# Side-chain substitutions in a nanobody designed against OLC1v1004975C1

The target is OLC1v1004975C1 from Oldenlandia corymbosa var. corymbosa, possibly a single domain of it: MDRLHNSSSKPPSESARQKRPIVYDTTDAINYMREVRDTYLDQREKYDEFIVLMRAYKDKRVDDLGVIAGLKKLFVGNRNLLLGFNKFLPQGYEITVDDEEEGNPNEKIRESELALGFVEKIKKRFESNNHVCNSFLHHLDAYKHGRMSFDEVYREVASLFKDHPDLLSEFTNIF

The starting binder is a 112-residue nanobody (VHH): EVQLVESGGGLVQAGGSLRLSCVASGITLSNRNMAWYRQPPGNERDWVATILPTQIIYADSVKGRFTVSRDNAKNTLYLQMNSLEPEDTATYYCWDFNNYIWGQGTLVTVSS

Here is the predicted structure of the unmutated complex.
Amino acid sequence: MDRLHNSSSKPPSESARQKRPIVYDTTDAINYMREVRDTYLDQREKYDEFIVLMRAYKDKRVDDLGVIAGLKKLFVGNRNLLLGFNKFLPQGYEITVDDEEEGNPNEKIRESELALGFVEKIKKRFESNNHVCNSFLHHLDAYKHGRMSFDEVYREVASLFKDHPDLLSEFTNIF
Amino acid sequence: EVQLVESGGGLVQAGGSLRLSCVASGITLSNRNMAWYRQPPGNERDWVATILPTQIIYADSVKGRFTVSRDNAKNTLYLQMNSLEPEDTATYYCWDFNNYIWGQGTLVTVSS
């Protein structure tokens, strides 16, 4: 049950969100928008793109993961703005910025680090329900040791992440 | 702005067929990882199928009955649904793995 991903009938995972600042404070939102405006005073095009993205997010044309992807593209090289948005996101959807995302020159090492980062994301998102992470690791082990084919593992992972299409997207792109 | 628009849903009798369309704008669908999902009324969303450049992978519940294809010239993803069952009743969505976006969905109702 992941209310953060287009769930229409169930509330968000409230226990997972209690570990983040509450996103009810409109002052925080106003201050963040002002910070973005001030950062890009010389680059009105970037601020305009940010406003378009925020309107799309508000109107639910873009979900939590879509806004994260858009912000990562828009705010390349600005850790403060990227990390500053995390206070408005549910737990397990945290924007991360590391050397890999800032242009790590070794693509092969990056693939291994992407897989490790993905496992950590699953642990955080399913912190209250660790059998999901355990099941995923069991399926991955079966695939790695040839006990399951790719299409078999894919079906199991797709079922496991049925309410988390972003996780299926990342799995598909990494493996 | 990237958008996905599903269409082709409607009411159909059990055993019937229906073809859904997902028209993309702002992106090019060719060689892109895409998926179909569905959400039955009052239930959680289910994965239906994923189309990759190299293969198409179907959920067990639809394999053999549903076929995914794309028409690059029309920038459109299709879901051909045959031998429909009442359990296939749902709102169907396409999903873009790169931009993490949904369409608005198209409702399919299968009557017995």
């Amino acid at each position: 049950m992941d209310r953060l991903h287009n769930s229409s009938s169930k509330p968000p995972s409230e226990s997972a969100r209690q570990k983040r600042p509450i996103v009810y404070d409109t002052t925080d939102a106003i201050n963040y928008m002002r910070e973005v405006r001030d950062t890009y005073l010389d680059q009105r095009e970037k601020y305009d793109e940010f406003i378009v993205l925020m309107r799309a997010y508000k109107d639910k044309r873009v979900d939590d993961l879509g806004v994260i992807a858009g912000l990562k593209k828009l705010f390349v090289g600005n850790r403060n703005l990227l990390l500053g948005f995390n206070k408005f996101l549910p737990q397990g959807y945290e924007i991360t910025v590391d050397d890999e995302e800032e242009g790590n020159p070794n693509e092969k090492i990056r693939e291994s680090e992407l897989a490790l980062g993905f496992v950590e994301k699953i642990k955080k998102r399913f912190e209250s329900n660790n059998h999901v992470c355990n099941s995923f690791l069991h399926h991955l082990d079966a695939y790695k040791h040839g006990r399951m084919s790719f299409d078999e593992v894919y079906r199991e992972v797709a079922s496991l992440f049925k309410d988390h299409p972003d996780l299926l997207s990342e799995f598909t792109n990494i493996f | 702005e990237v958008q996905l628009v599903e269409s082709g849903g409607g009411l159909v009798q059990a055993g019937g067929s229906l073809r859904l369309s997902c028209v993309a704008s702002g992106i090019t669908l060719s060689n892109r990882n895409m998926a179909w999902y569905r959400q039955p009324p009052g239930n959680e969303r289910d994965w239906v199928a994923t189309i990759l450049p190299t293969q198409i992978i179907y959920a067990d519940s639809v394999k053999g009955r549903f076929t995914v294809s794309r028409d690059n010239a029309k920038n459109t993803l299709y879901l051909q649904m045959n031998s429909l069952e009442p359990e296939d009743t749902a709102t169907y969505y396409c999903w873009d793995f790169n931009n993490y976006i949904w369409g608005q969905g198209t409702l399919v109702t299968v009557s017995s």

Numbering is sequential along each chain rather than by an antibody scheme. The target site comprises a helical stretch from Phe150 to Ala158, loop residues Lys162 and Asp163, and a further helical stretch from Pro165 to Asn173. The nanobody initially meets the first stretch with CDR2 and framework residues, and the second with CDR1, CDR3 and more framework.

All structures and outcomes here are computed predictions, untested by experiment. Each candidate is compared with the parent sequence, the best design up to that point.

## 1. Y100I

Checked in silico, Y100I looks like a downgrade. In CDR3, Tyr100 rests against target Asp166 and Ser169, whereas isoleucine makes no lasting contact, and the binder's Trp95 also loses its hydrogen bond to Ser169. A short, branched side chain probably cannot cover the same surface as the ring.

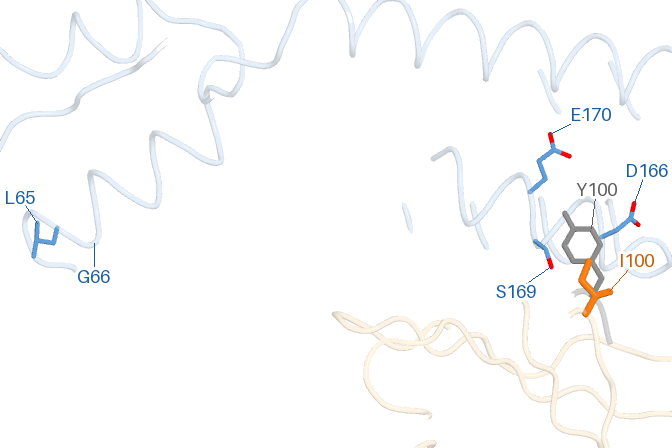
Y100I near target Asp166, Ser169 and Glu170, with the old side chain gray, the new one orange and target residues blue. These views use one predicted model apiece and draw its polar contacts as dashes; only those that persist from model to model count as bonds in the text.

## 2. F97V

F97V pushes predicted binding downward. Phe97 of CDR3 lies against target Leu168, Ser169 and Thr172. Valine keeps the last two but no longer reaches Leu168. The binder repositions, adding a backbone hydrogen bond from Val97 and packing from Trp95, both with target Ser169, but these apparently fail to offset the lost hydrophobic contact.

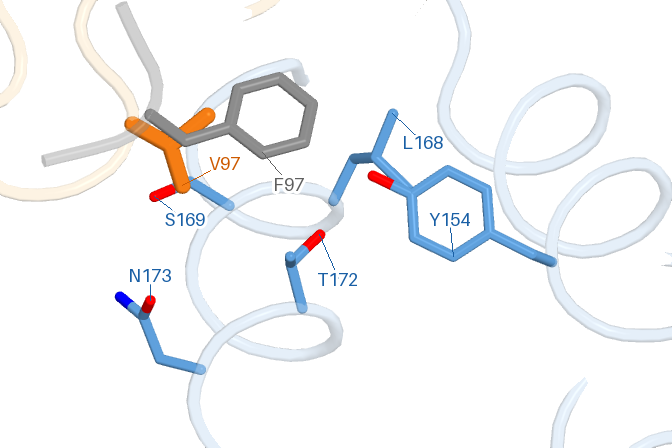
F97V with target Tyr154, Leu168, Ser169, Thr172 and Asn173.

## 3. W95S

As a result of W95S, much of the predicted affinity is lost. Trp95 of CDR3 covers target Pro165 and hydrogen-bonds to Ser169. The serine candidate cannot be placed reliably on the target, so its contacts are unknown. A small polar group may be a poor replacement for a hydrophobic one here.

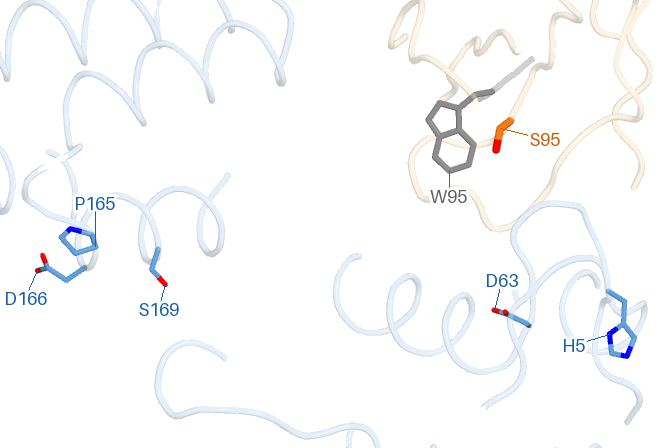
W95S with target Pro165, Asp166 and Ser169.

## 4. T50F and W95D

Modelled together, T50F and W95D look like a major downgrade. In the parent sequence, Thr50 of CDR2 touches and hydrogen-bonds to target Tyr154. Phenylalanine lacks the hydroxyl for that bond, while aspartate puts a charge where Trp95 met target Pro165. No dependable binding arrangement emerges, and either substitution could be responsible.

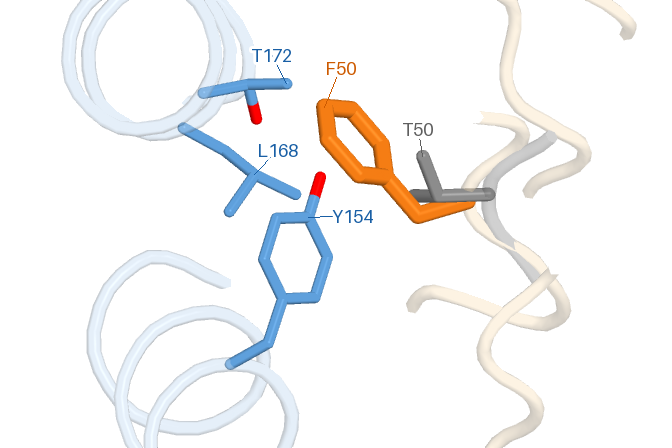
T50F near target Tyr154, Leu168 and Thr172, with the candidate laid onto the earlier design's pose.

## 5. Q55N

Q55N moves predicted binding upward. Gln55 of CDR2 only grazes target Phe150 and Asp151, while asparagine, one methylene shorter, hydrogen-bonds to Asp151. The shorter side chain may fit this spot more easily, although the comparison does not show that the bond itself supplies the gain. This candidate becomes the parent sequence.

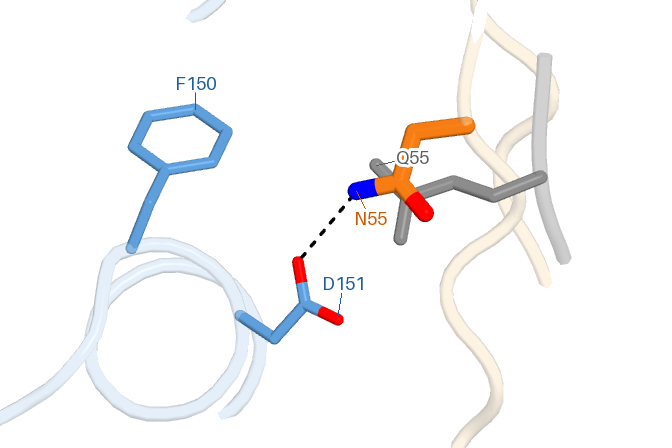
Q55N with target Phe150 and Asp151.

## 6. F97M

With F97M, predicted affinity is gained. Methionine retains the ring's contacts with target Leu168, Ser169 and Thr172, and in an adjusted orientation its backbone hydrogen-bonds to Asn173. Unlike valine, it is long enough to reach Leu168, and its flexibility plausibly lets CDR3 settle more comfortably. F97M is carried forward.

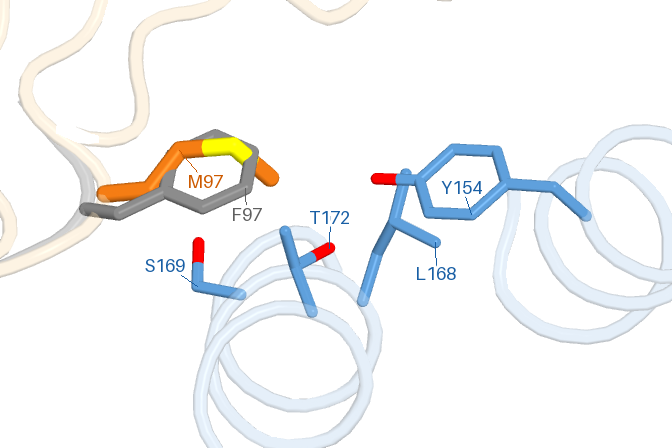
F97M with target Tyr154, Leu168, Ser169 and Thr172, the old binder laid onto the new pose.

## 7. Y58D and W95V

In silico, Y58D with W95V looks like an upgrade. Position 58 in CDR2 keeps its backbone hydrogen bond to target Arg155, and the aspartate adds a salt bridge to the same residue. Val95 gives up the tryptophan's contacts, but as the binder moves, its Tyr100 reaches target Pro165 and hydrogen-bonds to the Asp166 backbone. Binder Met97 trades its contact with target Thr172 for a backbone bond to Ser169.

Valine may be tolerated, unlike serine earlier, because it remains hydrophobic, though the surrounding sequence also differs. Neither substitution can be credited separately, and both enter the parent sequence.

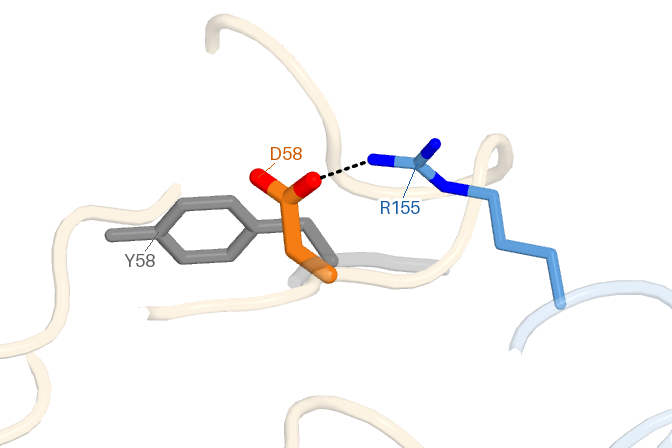
Y58D with target Arg155, the old binder laid onto the new pose.

## 8. T54H and N98G

T54H and N98G together move predicted binding essentially nowhere. Position 54 in CDR2 has no persistent target contact with either side chain. In CDR3, glycine gives up Asn98's hydrogen bond to target Asn173, while binder Met97 regains Thr172 and loses its backbone bond to Ser169. These changes may cancel or may each matter little. The parent sequence is kept.

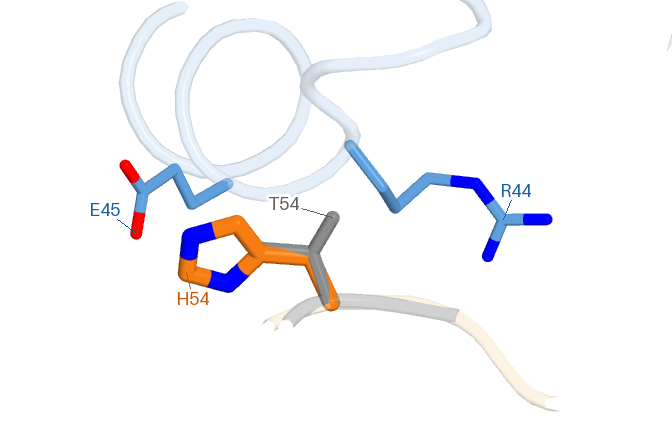
T54H with target Arg44 and Glu45, the old binder laid onto the new pose.

## 9. R32S

After R32S, predicted affinity is neither clearly gained nor lost. Neither residue at this CDR1 position engages the target consistently. The binder moves, but the positive charge seems dispensable, and the substitution is not adopted.

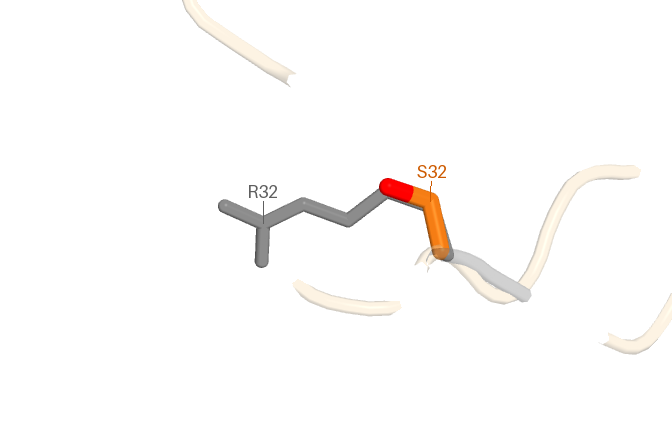
R32S, with the old binder laid onto the new pose and no target residue near enough to draw.

## 10. P53I and I57L

The modelled P53I and I57L candidate looks like a downgrade. Both positions lie in CDR2, where residue 53 stays clear of the target. Ile57 spans target Phe150, Asp151, Tyr154 and Arg155, but leucine keeps only Asp151 and Tyr154. The binder is displaced, and its Asp60 loses a salt bridge to target Arg155. Leucine's different branching may fit less well, or removing the proline may reshape the loop.

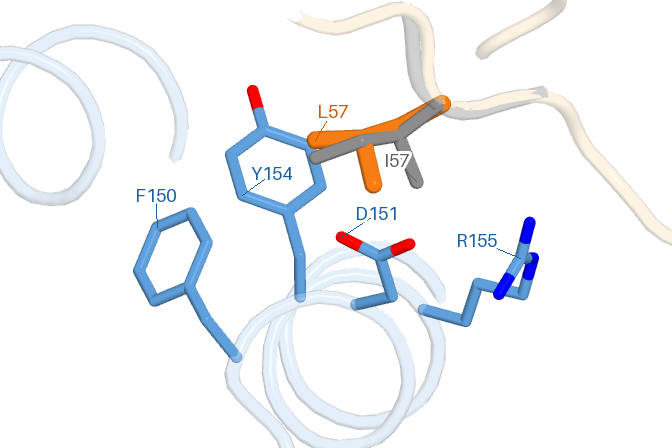
I57L with target Phe150, Asp151, Tyr154 and Arg155, the old binder laid onto the new pose.

## 11. N55G

N55G leaves predicted binding about where it is. Glycine removes the hydrogen bond to target Asp151, and the binder readjusts with no replacement contact at this position. The earlier gain may therefore owe more to removing glutamine than to forming that bond. Asn55 stays.

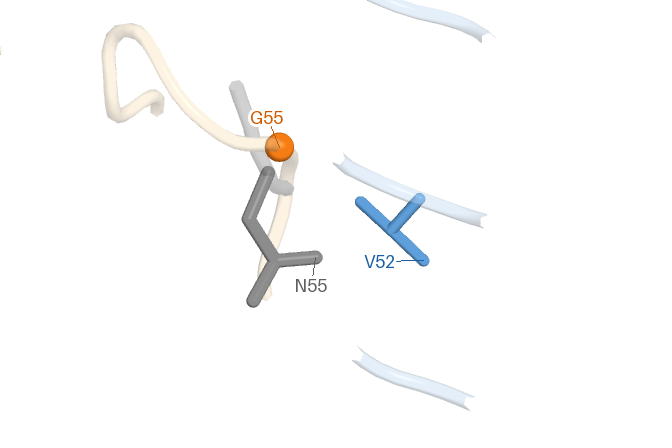
N55G with target Val52, the old binder laid onto the new pose.

## 12. N33Y and Y100V

As a result of N33Y and Y100V, predicted affinity falls sharply. In CDR1, Tyr33 still touches target Thr172 but lacks the asparagine's hydrogen bond to Asn173. Val100 keeps target Pro165 and Asp166, losing Ser169 and the bond to the Asp166 backbone.

The disruption spreads as the binder moves. Its Tyr37, Trp47 and Ile57 part from target Pro165, Leu168 and Phe150, respectively, although Met97 picks up Pro165. The damage cannot be assigned to one substitution.

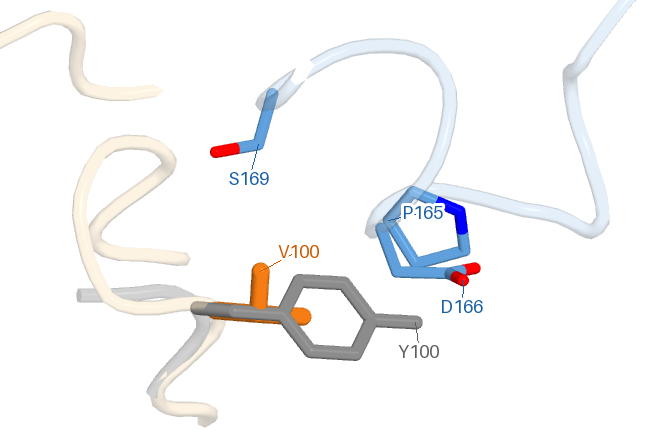
Y100V with target Pro165, Asp166 and Ser169, the old binder laid onto the new pose.

## 13. Y100T

Checked computationally, Y100T looks like a severe downgrade. Tyrosine covers target Pro165, Asp166 and Ser169 and bonds to the Asp166 backbone, whereas threonine merely brushes Asp166 in an altered orientation. A hydroxyl is apparently of little use without the ring's reach and flat surface.

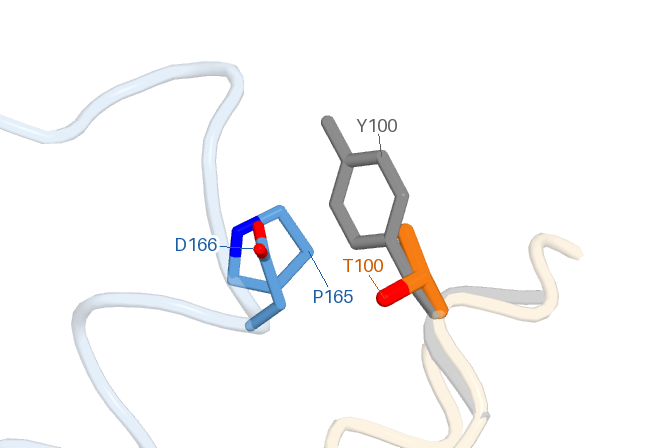
Y100T with target Pro165 and Asp166, the old binder laid onto the new pose.

## 14. Y100K

Y100K drives predicted binding steeply downward. Lysine might seem to complement target Asp166, but it only leans against that residue, forming no salt bridge and losing tyrosine's other contacts. In the rearranged complex, binder Asn33 leaves target Thr172, Trp47 leaves Leu168, and Met97 exchanges its backbone bond to Ser169 for contact with Pro165. Length and charge do not seem to replace the aromatic ring.

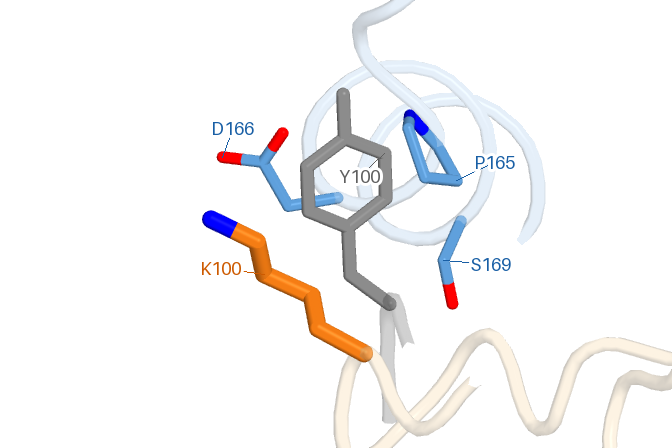
Y100K with target Pro165, Asp166 and Ser169.

## 15. T54G

With T54G, predicted affinity shows no real gain or loss. The binder's placement changes, but neither threonine nor glycine holds a target contact. As in the histidine candidate, this CDR2 side chain appears to matter little, and the parent sequence stands.

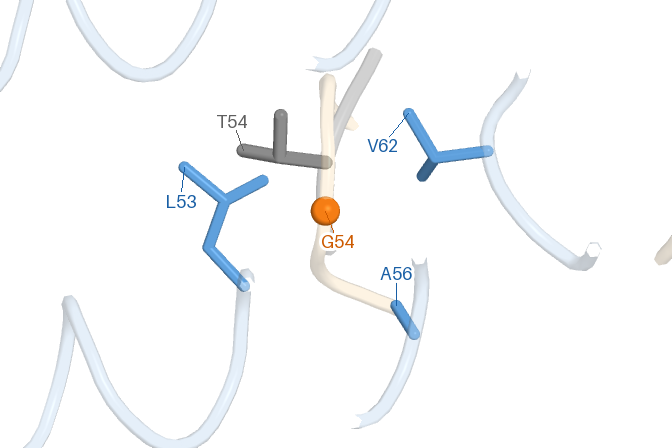
T54G with target Leu53, Ala56 and Val62, the old binder laid onto the new pose.

## 16. R32W and L52M

In silico, R32W with L52M looks like a wash. Trp32, like arginine, does not engage the target. In CDR2, methionine settles against target Phe150 and Thr172, which leucine only skims, but the binder moves and its Asn98 loses the hydrogen bond to target Asn173. The added packing brings no net benefit, and neither substitution is kept.

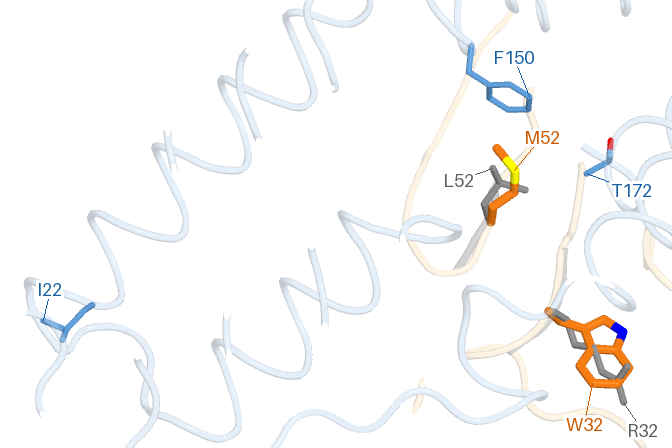
L52M and R32W with target Ile22, Phe150 and Thr172.

## 17. N31R

N31R nudges predicted binding neither up nor down to any clear degree. Despite some movement of the binder, this CDR1 position has no stable target contact before or after. The added charge seems to find no partner, and Asn31 is retained.

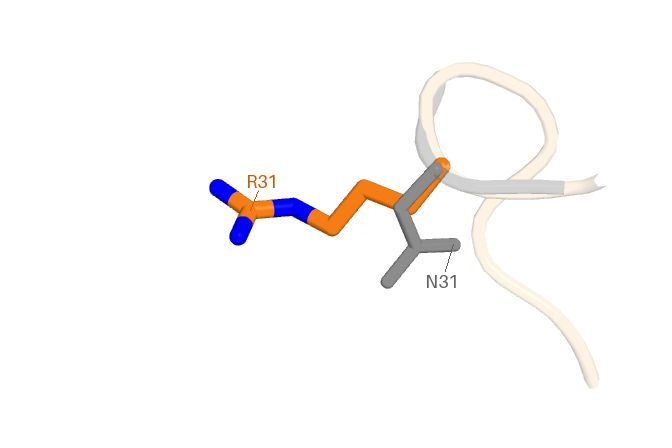
N31R, with the old binder laid onto the new pose and no target residue close enough to draw.

## The final design

The best design is candidate 7, which carries Q55N, Y58D, W95V and F97M: EVQLVESGGGLVQAGGSLRLSCVASGITLSNRNMAWYRQPPGNERDWVATILPTNIIDADSVKGRFTVSRDNAKNTLYLQMNSLEPEDTATYYCVDMNNYIWGQGTLVTVSS

It is predicted to bind far better than the starting nanobody, and its interface is modelled with confidence.

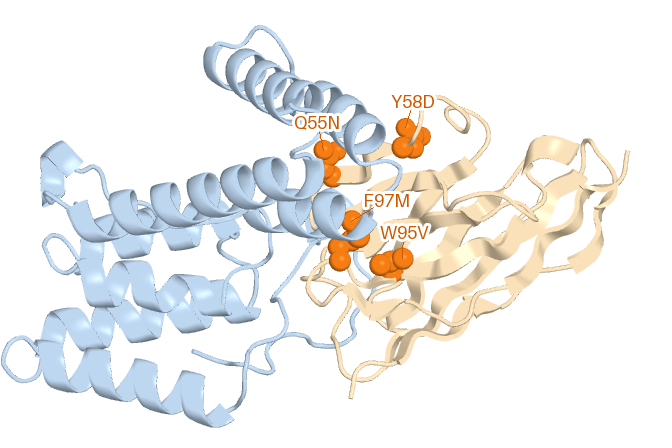
The final complex, with the target pale blue, the binder pale orange and side chains that differ from the start as orange spheres.

## What the predictions favor

Against the target's Pro165 to Asn173 stretch, the predictions favor tyrosine at binder position 100, covering Pro165, Asp166 and Ser169. Every candidate replacing it fares worse. Position 97 suits a long hydrophobic side chain that reaches target Leu168, with methionine ahead of phenylalanine and valine behind. Position 95 accepts valine alongside Asp58, while the candidates with serine or aspartate there fare poorly.

Against the Phe150 to Ala158 stretch, the favored binder keeps Ile57 for packing, Thr50 for its hydrogen bond to target Tyr154, and acidic residues at 58 and 60 facing target Arg155. It also keeps Asn33 bonded to target Asn173. Evidence for these positions comes only from paired substitutions or modelled contacts. Binder framework residues Trp47, Tyr37 and Trp102 add aromatic packing, and Asp46 pairs with target Lys162, but none of these four is varied.

Binder position 55 does better with asparagine than glutamine, and about as well with glycine. Positions 31, 32 and 54 tolerate the changes tried without benefit. Above all, the predictions argue against removing the ring at 100, shortening the side chain at 97, or making 95 small and polar.